Substitutions in a minibinder against PBS lyase

The target is PBS lyase from Methanomicrobiales, possibly a single domain of the protein.

Target sequence: MPTKIQRGDEMPKASPEKERIEYLISLLRVSDIDTRWRAARTLAGLGDIALSPLLSRVYDDDDNVRLLSIWALGRMGDLRAADAVSRCRDDDNHFVKMASEGAVSRLSR

Starting minibinder sequence: SPIEKLIRFLEKQLRKVLRRLKAGSGEALERAEQTMQMIKDFLVELPDETVEEVKEYFSKSKDKEIKKLAEELIKEVEKEKEKEKAAQ

The predicted pose of the binder on its target:
Amino acid sequence: MPTKIQRGDEMPKASPEKERIEYLISLLRVSDIDTRWRAARTLAGLGDIALSPLLSRVYDDDDNVRLLSIWALGRMGDLRAADAVSRCRDDDNHFVKMASEGAVSRLSR
Amino acid sequence: SPIEKLIRFLEKQLRKVLRRLKAGSGEALERAEQTMQMIKDFLVELPDETVEEVKEYFSKSKDKEIKKLAEELIKEVEKEKEKEKAAQ
Repeated sequence: MPTKIQRGDEMPKASPEKERIEYLISLLRVSDIDTRWRAARTLAGLGDIALSPLLSRVYDDDDNVRLLSIWALGRMGDLRAADAVSRCRDDDNHFVKMASEGAVSRLSR
Repeated sequence: SPIEKLIRFLEKQLRKVLRRLKAGSGEALERAEQTMQMIKDFLVELPDETVEEVKEYFSKSKDKEIKKLAEELIKEVEKEKEKEKAAQ
């Protein structure tokens, strides 16, 4: 039986899940505060597939992206985020610092 | 101070909610609910002692409408935090 061959010269298509996650992350910096928070809440609910994308955003230049990524990581409860959120307690933004403290507390259980 | 900044943020959001509740249109009420949900989501993830400081501050508020709205908010936050602890 012929084996189905993956074509190595094609760029892998972004999965629908990956495209959705990237779209939701793009919403974390929009001006409407309610839209930002709904996106963060949705990301937190996606679980494992959102972990690495959110971790990559805890050092974003945008305060809202950092704040909401840390908030979502804390809400997810995945211990793999513990070191990253702990380092964010040194953030210069007061809300980011508060969210980091909350996330650390939640993950330290 | 971080707690002072948090309290100013909350007071600003709660006043926005009050304006929308008083406006009373379907759109205004929906926006008020969204803002209340956002505040709840944020506070639920903060340390319990930070929420207690917020509660103490608003318990002394001379603005009866803000005080009542803040008390309702904190009650919901406390309920959700207890639910999460019981699930563990």

Every structure and every verdict on binding here comes from computation, not from experiment.

Q: What happens with glutamate in place of Lys5, in the binder's first helix?

A: The modelled interface improves. Lys5 only rests against the target's His94, whereas glutamate hydrogen-bonds to that histidine and also reaches the neighbouring Phe95. A carboxylate is a good partner for a histidine ring that can donate a hydrogen bond, which may account for the gain. This candidate becomes the parent, the design on which the next substitution is made.

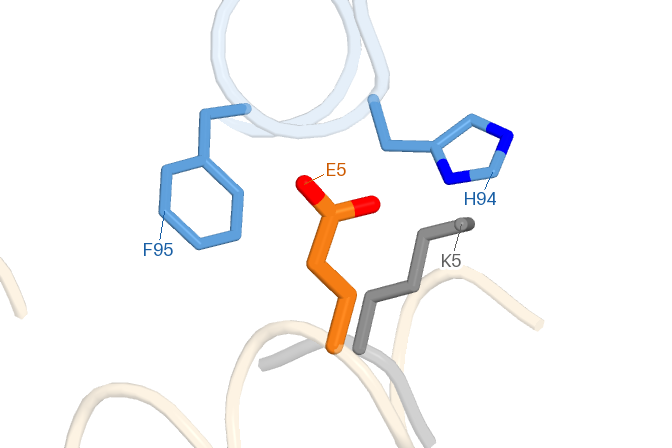
Glutamate in place of Lys5 beside the target's His94 and Phe95, with the old side chain in gray, the new one in orange and target residues in blue. Here and below, any dashes link polar atoms that lie close in one sampled model; a bond that most other predictions lack is treated as absent in the text.

Q: How does the binder fare with tyrosine in place of Phe42, in its second helix?

A: It is expected to be a much weaker binder. Phe42 lies against the target's Trp37 and Phe95, and with tyrosine the complex can no longer be modelled reliably. The only addition is a hydroxyl, so a reasonable inference is that this aromatic site lacks either room or a hydrogen-bonding partner for it. Phe42 stays.

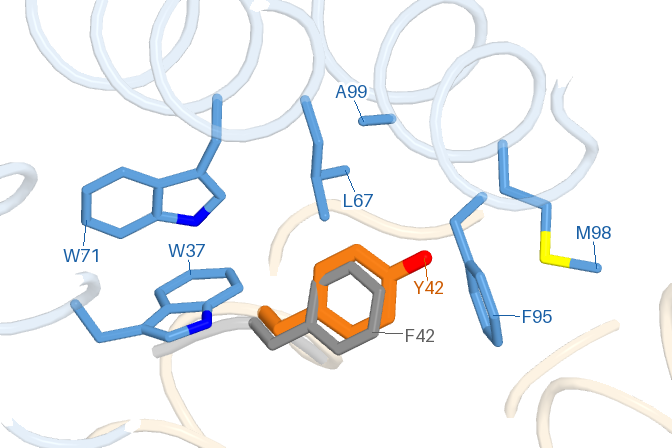
Tyrosine in place of Phe42, shown with target residues including Trp37, Trp71, Phe95 and Met98.

Q: What does leucine in place of Phe9, in the first helix, do?

A: This substitution is predicted to be strongly deleterious. The parent's ring touches Ile33 and Phe95 of the target, while the leucine candidate has no dependable placement. Leucine is hydrophobic too, but it is smaller and lacks a flat face, and may be unable to span those residues. The parent is kept.

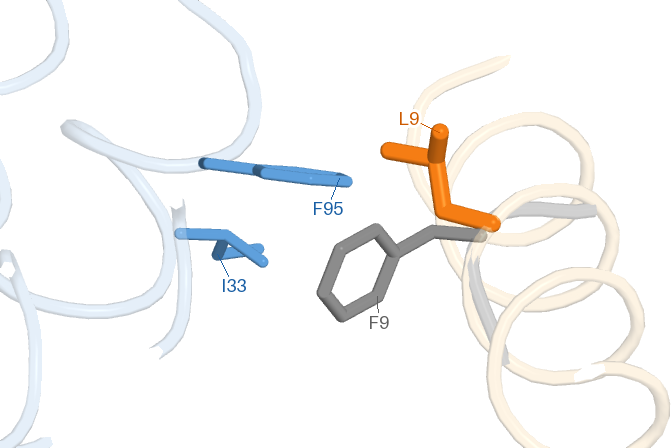
Leucine in place of Phe9 near the target's Ile33 and Phe95, with the candidate overlaid on the parent's pose.

Q: And alanine in place of Thr50, in the third helix?

A: The modelled interface deteriorates sharply, leaving the binder's position on the target uncertain. Thr50 has no lasting contact with the target, so the contacts do not explain the result. It might help shape the nearby loop carrying the binder's Leu46 and Pro47, but that is conjecture. Threonine is retained.

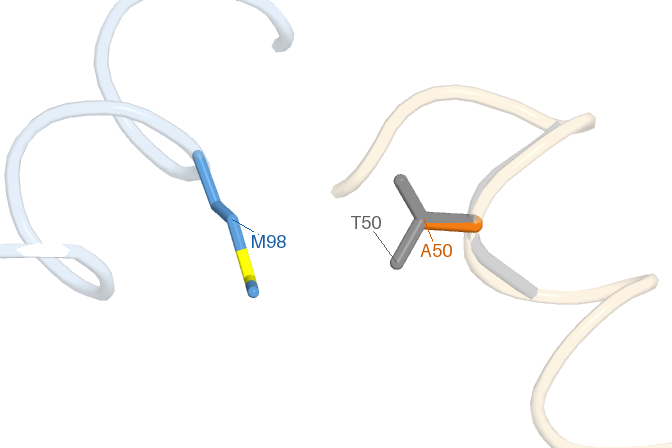
Alanine in place of Thr50, overlaid on the parent's pose, with the target's Met98.

Q: What comes of glutamine in place of Glu53, also in the third helix?

A: The candidate is a better predicted binder. Neither side chain touches the target consistently, so no direct contact accounts for the difference. The substitution removes a negative charge while keeping nearly the same shape, and any effect is presumably indirect. The parent now carries both Glu5 and Gln53.

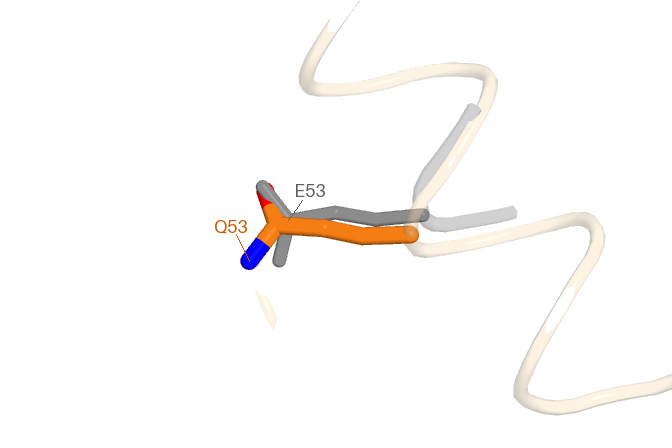
Glutamine in place of Glu53, with no target residue near enough to be drawn.

Q: On this new parent, what is the effect of tyrosine in place of Phe42?

A: Once again the result is a far poorer predicted binder. Phenylalanine still sits against the target's Trp37 and Phe95, and tyrosine again yields no trustworthy model of the complex. Seeing this in both backgrounds supports the idea that the site does not accommodate the hydroxyl. Phe42 remains.

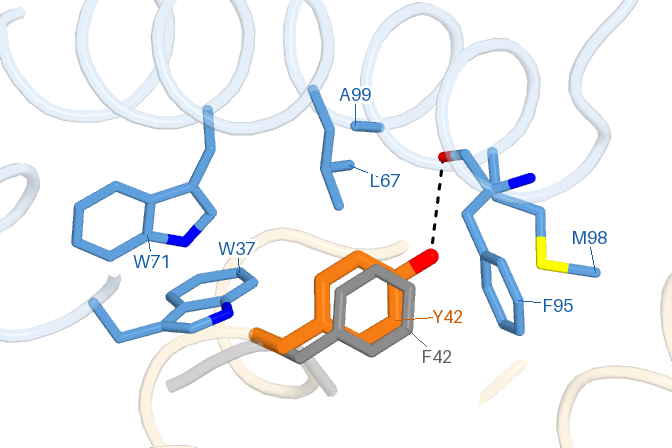
Tyrosine in place of Phe42 in the Gln53 background, among target residues including Trp37, Leu67, Trp71 and Phe95.

Q: How does valine in place of Asp41, in the second helix, turn out?

A: A much weaker binder is expected. Asp41 forms a salt bridge with the target's Arg41, lies against its Trp37 and Trp71, and makes a hydrogen bond involving the backbone with Trp71. With valine, the binding arrangement is unresolved. Valine cannot pair with arginine, and its branching near the backbone is less suited to a helix, so either could contribute. The aspartate is kept.

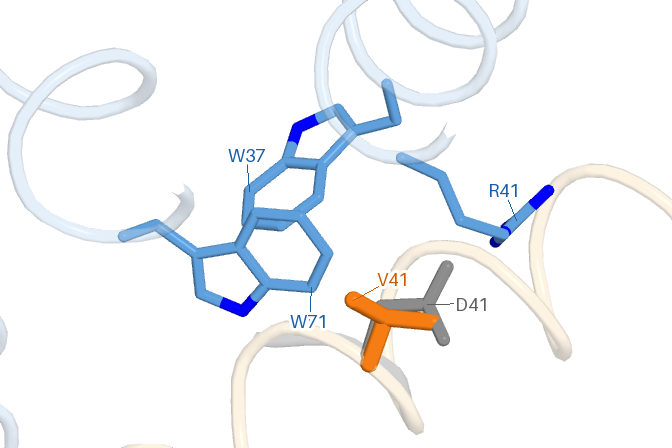
Valine in place of Asp41, overlaid on the parent's pose, with the target's Trp37, Arg41 and Trp71.

Q: What about phenylalanine in place of Leu46, in the loop after the second helix?

A: The modelled interface deteriorates severely. Leu46 nestles against the target's Met98, but the phenylalanine candidate cannot be placed with any assurance. Both side chains are nonpolar, which points to size or shape: a rigid ring may not fit where leucine does. The substitution is dropped.

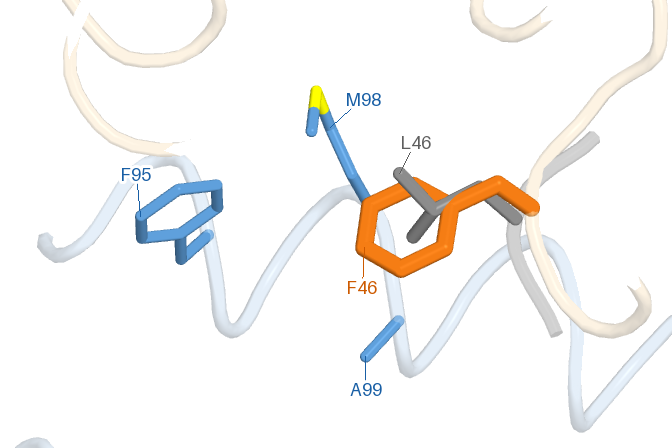
Phenylalanine in place of Leu46 beside the target's Phe95, Met98 and Ala99.

Q: What follows from tryptophan in place of Leu6, in the first helix?

A: The prediction is that it is highly deleterious. Leu6 meets both Phe95 and Met98 of the target, and no reliable complex emerges with tryptophan. The much larger indole plausibly crowds this hydrophobic patch and holds the helix away from it. Leu6 stays.

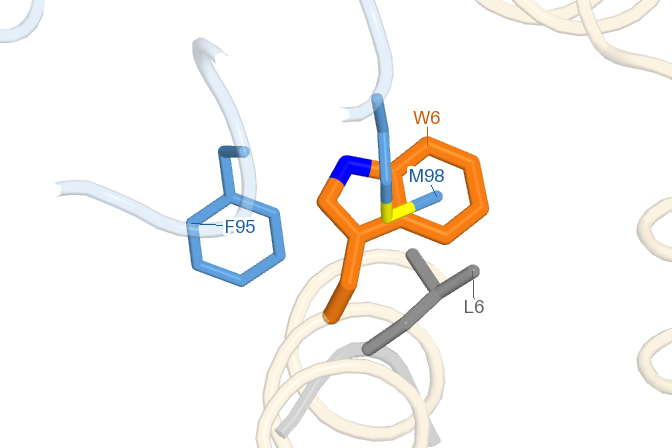
Tryptophan in place of Leu6 next to the target's Phe95 and Met98.

Q: Back at the binder's position 5, what does leucine in place of Glu5 give?

A: It gives a poorer predicted binder. Leucine still touches the target's His94, but the glutamate's hydrogen bond to it is gone, as is the contact with Phe95. Nonpolar contact with the histidine seems not to make up for those losses, and the parent keeps Glu5.

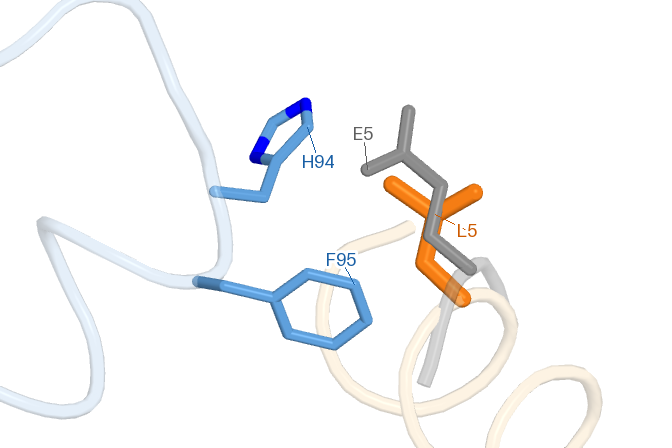
Leucine in place of Glu5 with the target's His94 and Phe95.

Q: And arginine in place of Glu5?

A: This candidate is expected to be a weaker binder than the parent. Arginine lies against the target's His94 and hydrogen-bonds to it, yet does not touch Phe95. A hydrogen bond alone therefore seems insufficient, and glutamate's advantage may lie in its negative charge or its contact with Phe95. The parent is unchanged.

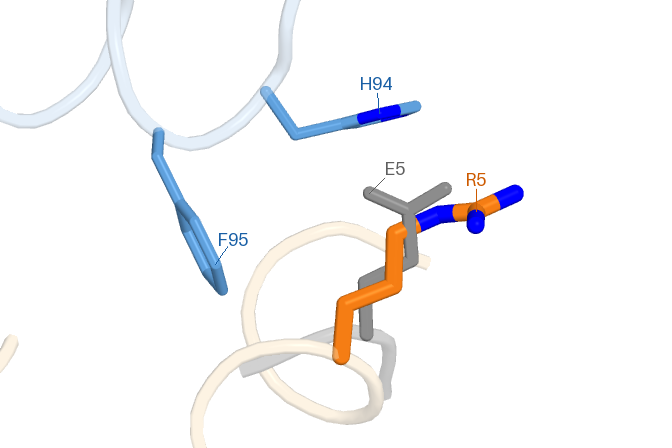
Arginine in place of Glu5 with the target's His94 and Phe95.

Q: What happens with phenylalanine in place of Met38, in the second helix?

A: The substitution is predicted to be strongly deleterious. Met38 fits against the target's Ile33 and Trp37, whereas the phenylalanine candidate has no credible docked arrangement. Methionine is slender and can bend to follow a surface, and a broad, stiff ring probably cannot do the same here. Met38 is retained.

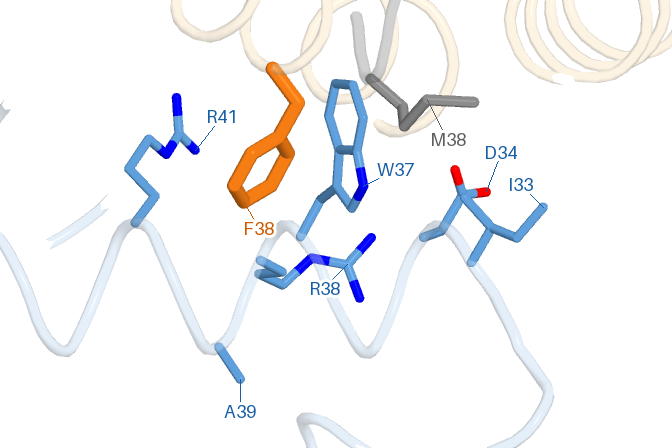
Phenylalanine in place of Met38, shown with target residues including Ile33, Asp34, Trp37 and Arg38.

Q: How does glutamate in place of Met38 compare with the parent?

A: It is a far poorer predicted binder, and its placement is also uncertain. Glutamate is unbranched near the backbone, like methionine, but would bring a charge to the nonpolar surface of the target's Ile33 and Trp37. Taken with the phenylalanine result, this suggests that the position needs a side chain that is both hydrophobic and flexible. Methionine stays.

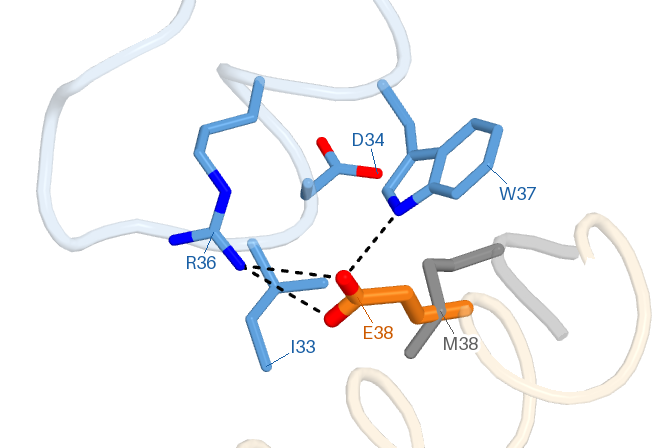
Glutamate in place of Met38 near the target's Ile33, Asp34, Arg36 and Trp37.

Q: What is the effect of histidine in place of Glu5?

A: The modelled interface deteriorates. The new histidine touches the target's His94 without hydrogen-bonding to it, and the Phe95 contact disappears. Elsewhere, the binder's Glu45 settles against the target's Arg75, but this does not compensate. Of the residues tried at position 5, glutamate alone is acidic and alone reaches Phe95, and either feature could explain its lead. It is kept.

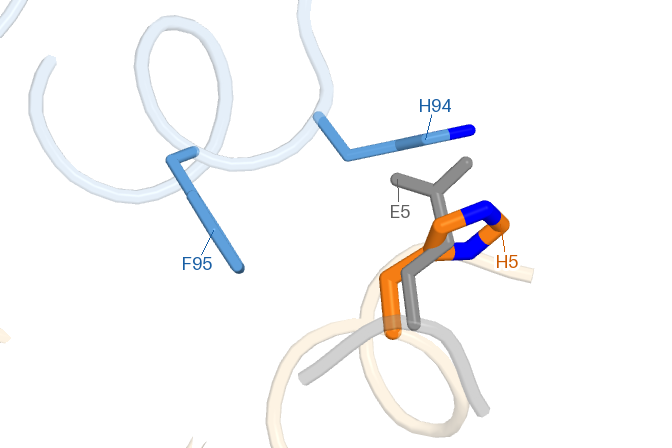
Histidine in place of Glu5 with the target's His94 and Phe95.

Q: What comes of methionine in place of Glu45, at the end of the second helix?

A: The candidate is expected to be a much stronger binder. Glu45 touches the target's Trp71 and Arg106 and forms salt bridges with Arg75 and Arg106. Methionine gives up those bridges, but keeps against Trp71 and Arg106 and also lies along Gly74, Arg75 and Ala103. Elsewhere, the binder's Gln34 regains a hydrogen bond to the target's Arg38 that the starting design has, and its Glu84 loses a salt bridge with Arg75.

The likely lesson is that this site is more hydrophobic than its arginines suggest. Glycine and alanine leave room, while tryptophan and the carbon stems of the arginines offer nonpolar surface. Filling that space seems worth more than the charge pairs, which must compete with water. Met45 joins the parent.

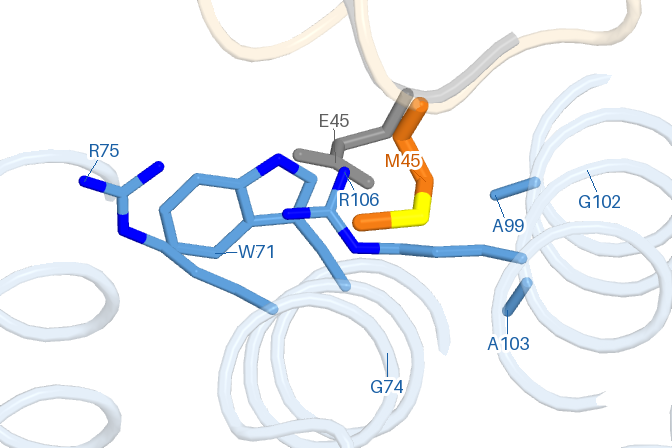
Methionine in place of Glu45 among target residues including Trp71, Gly74, Arg75, Ala103 and Arg106.

Q: What does isoleucine in place of Phe9 do?

A: It makes a poorer predicted binder. The binder adopts a different pose, in which Ile9 touches the target's Met98 instead of the Ile33 and Phe95 that phenylalanine meets. Since leucine also fares worse here, the ring's size or flat shape may help hold the binder in position. Phe9 is kept.

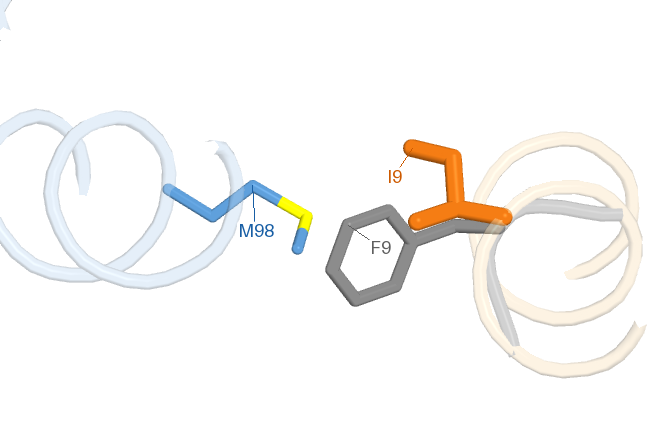
Isoleucine in place of Phe9 with the target's Met98, the parent overlaid on the candidate's pose.

Q: Which design is best overall?

A: It is the one with glutamate in place of Lys5, methionine in place of Glu45 and glutamine in place of Glu53. It is a far better predicted binder than the starting design, and its interface is modelled with confidence.

Final sequence: SPIEELIRFLEKQLRKVLRRLKAGSGEALERAEQTMQMIKDFLVMLPDETVEQVKEYFSKSKDKEIKKLAEELIKEVEKEKEKEKAAQ

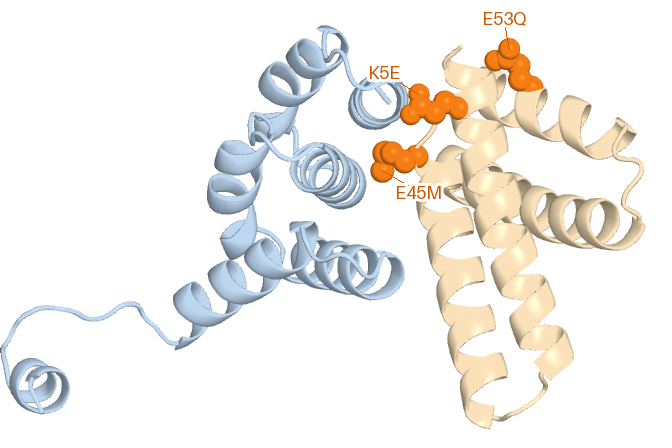
The whole final complex, with the target in pale blue, the binder in pale orange and the side chains that differ from the start as orange spheres.

Q: What does this target want from a binder?

A: The predictions favor a closely fitted hydrophobic core. On the binder, that means phenylalanine at position 9 against the target's Ile33 and Phe95, and at 42 against Trp37 and Phe95. It also means leucine at 6 and 46 beside the target's Met98, and flexible methionine at 38 against Ile33 and Trp37. Methionine at 45, in the site lined by the target's Trp71, Gly74, Arg75, Ala103 and Arg106, brings the largest predicted gain.

Around this core, the models favor acidic side chains at binder positions 5 and 41, facing the target's His94 and Arg41 respectively. They also prefer Thr50 to alanine and Gln53 to glutamate, for reasons the contacts do not reveal. Other contacts in the final model, such as the binder's Gln34 with the target's Arg38 and its Glu84 with Arg106, are untested by substitution.

The predictions argue against bulky rings at binder positions 6, 38 and 46, a hydroxyl on the ring at 42, smaller aliphatic side chains at 9, valine at 41, and glutamate at 38 or 45. A nearby arginine does not by itself call for an acid: the models favor keeping the charge pair at 41, but trading those at 45 for nonpolar contact.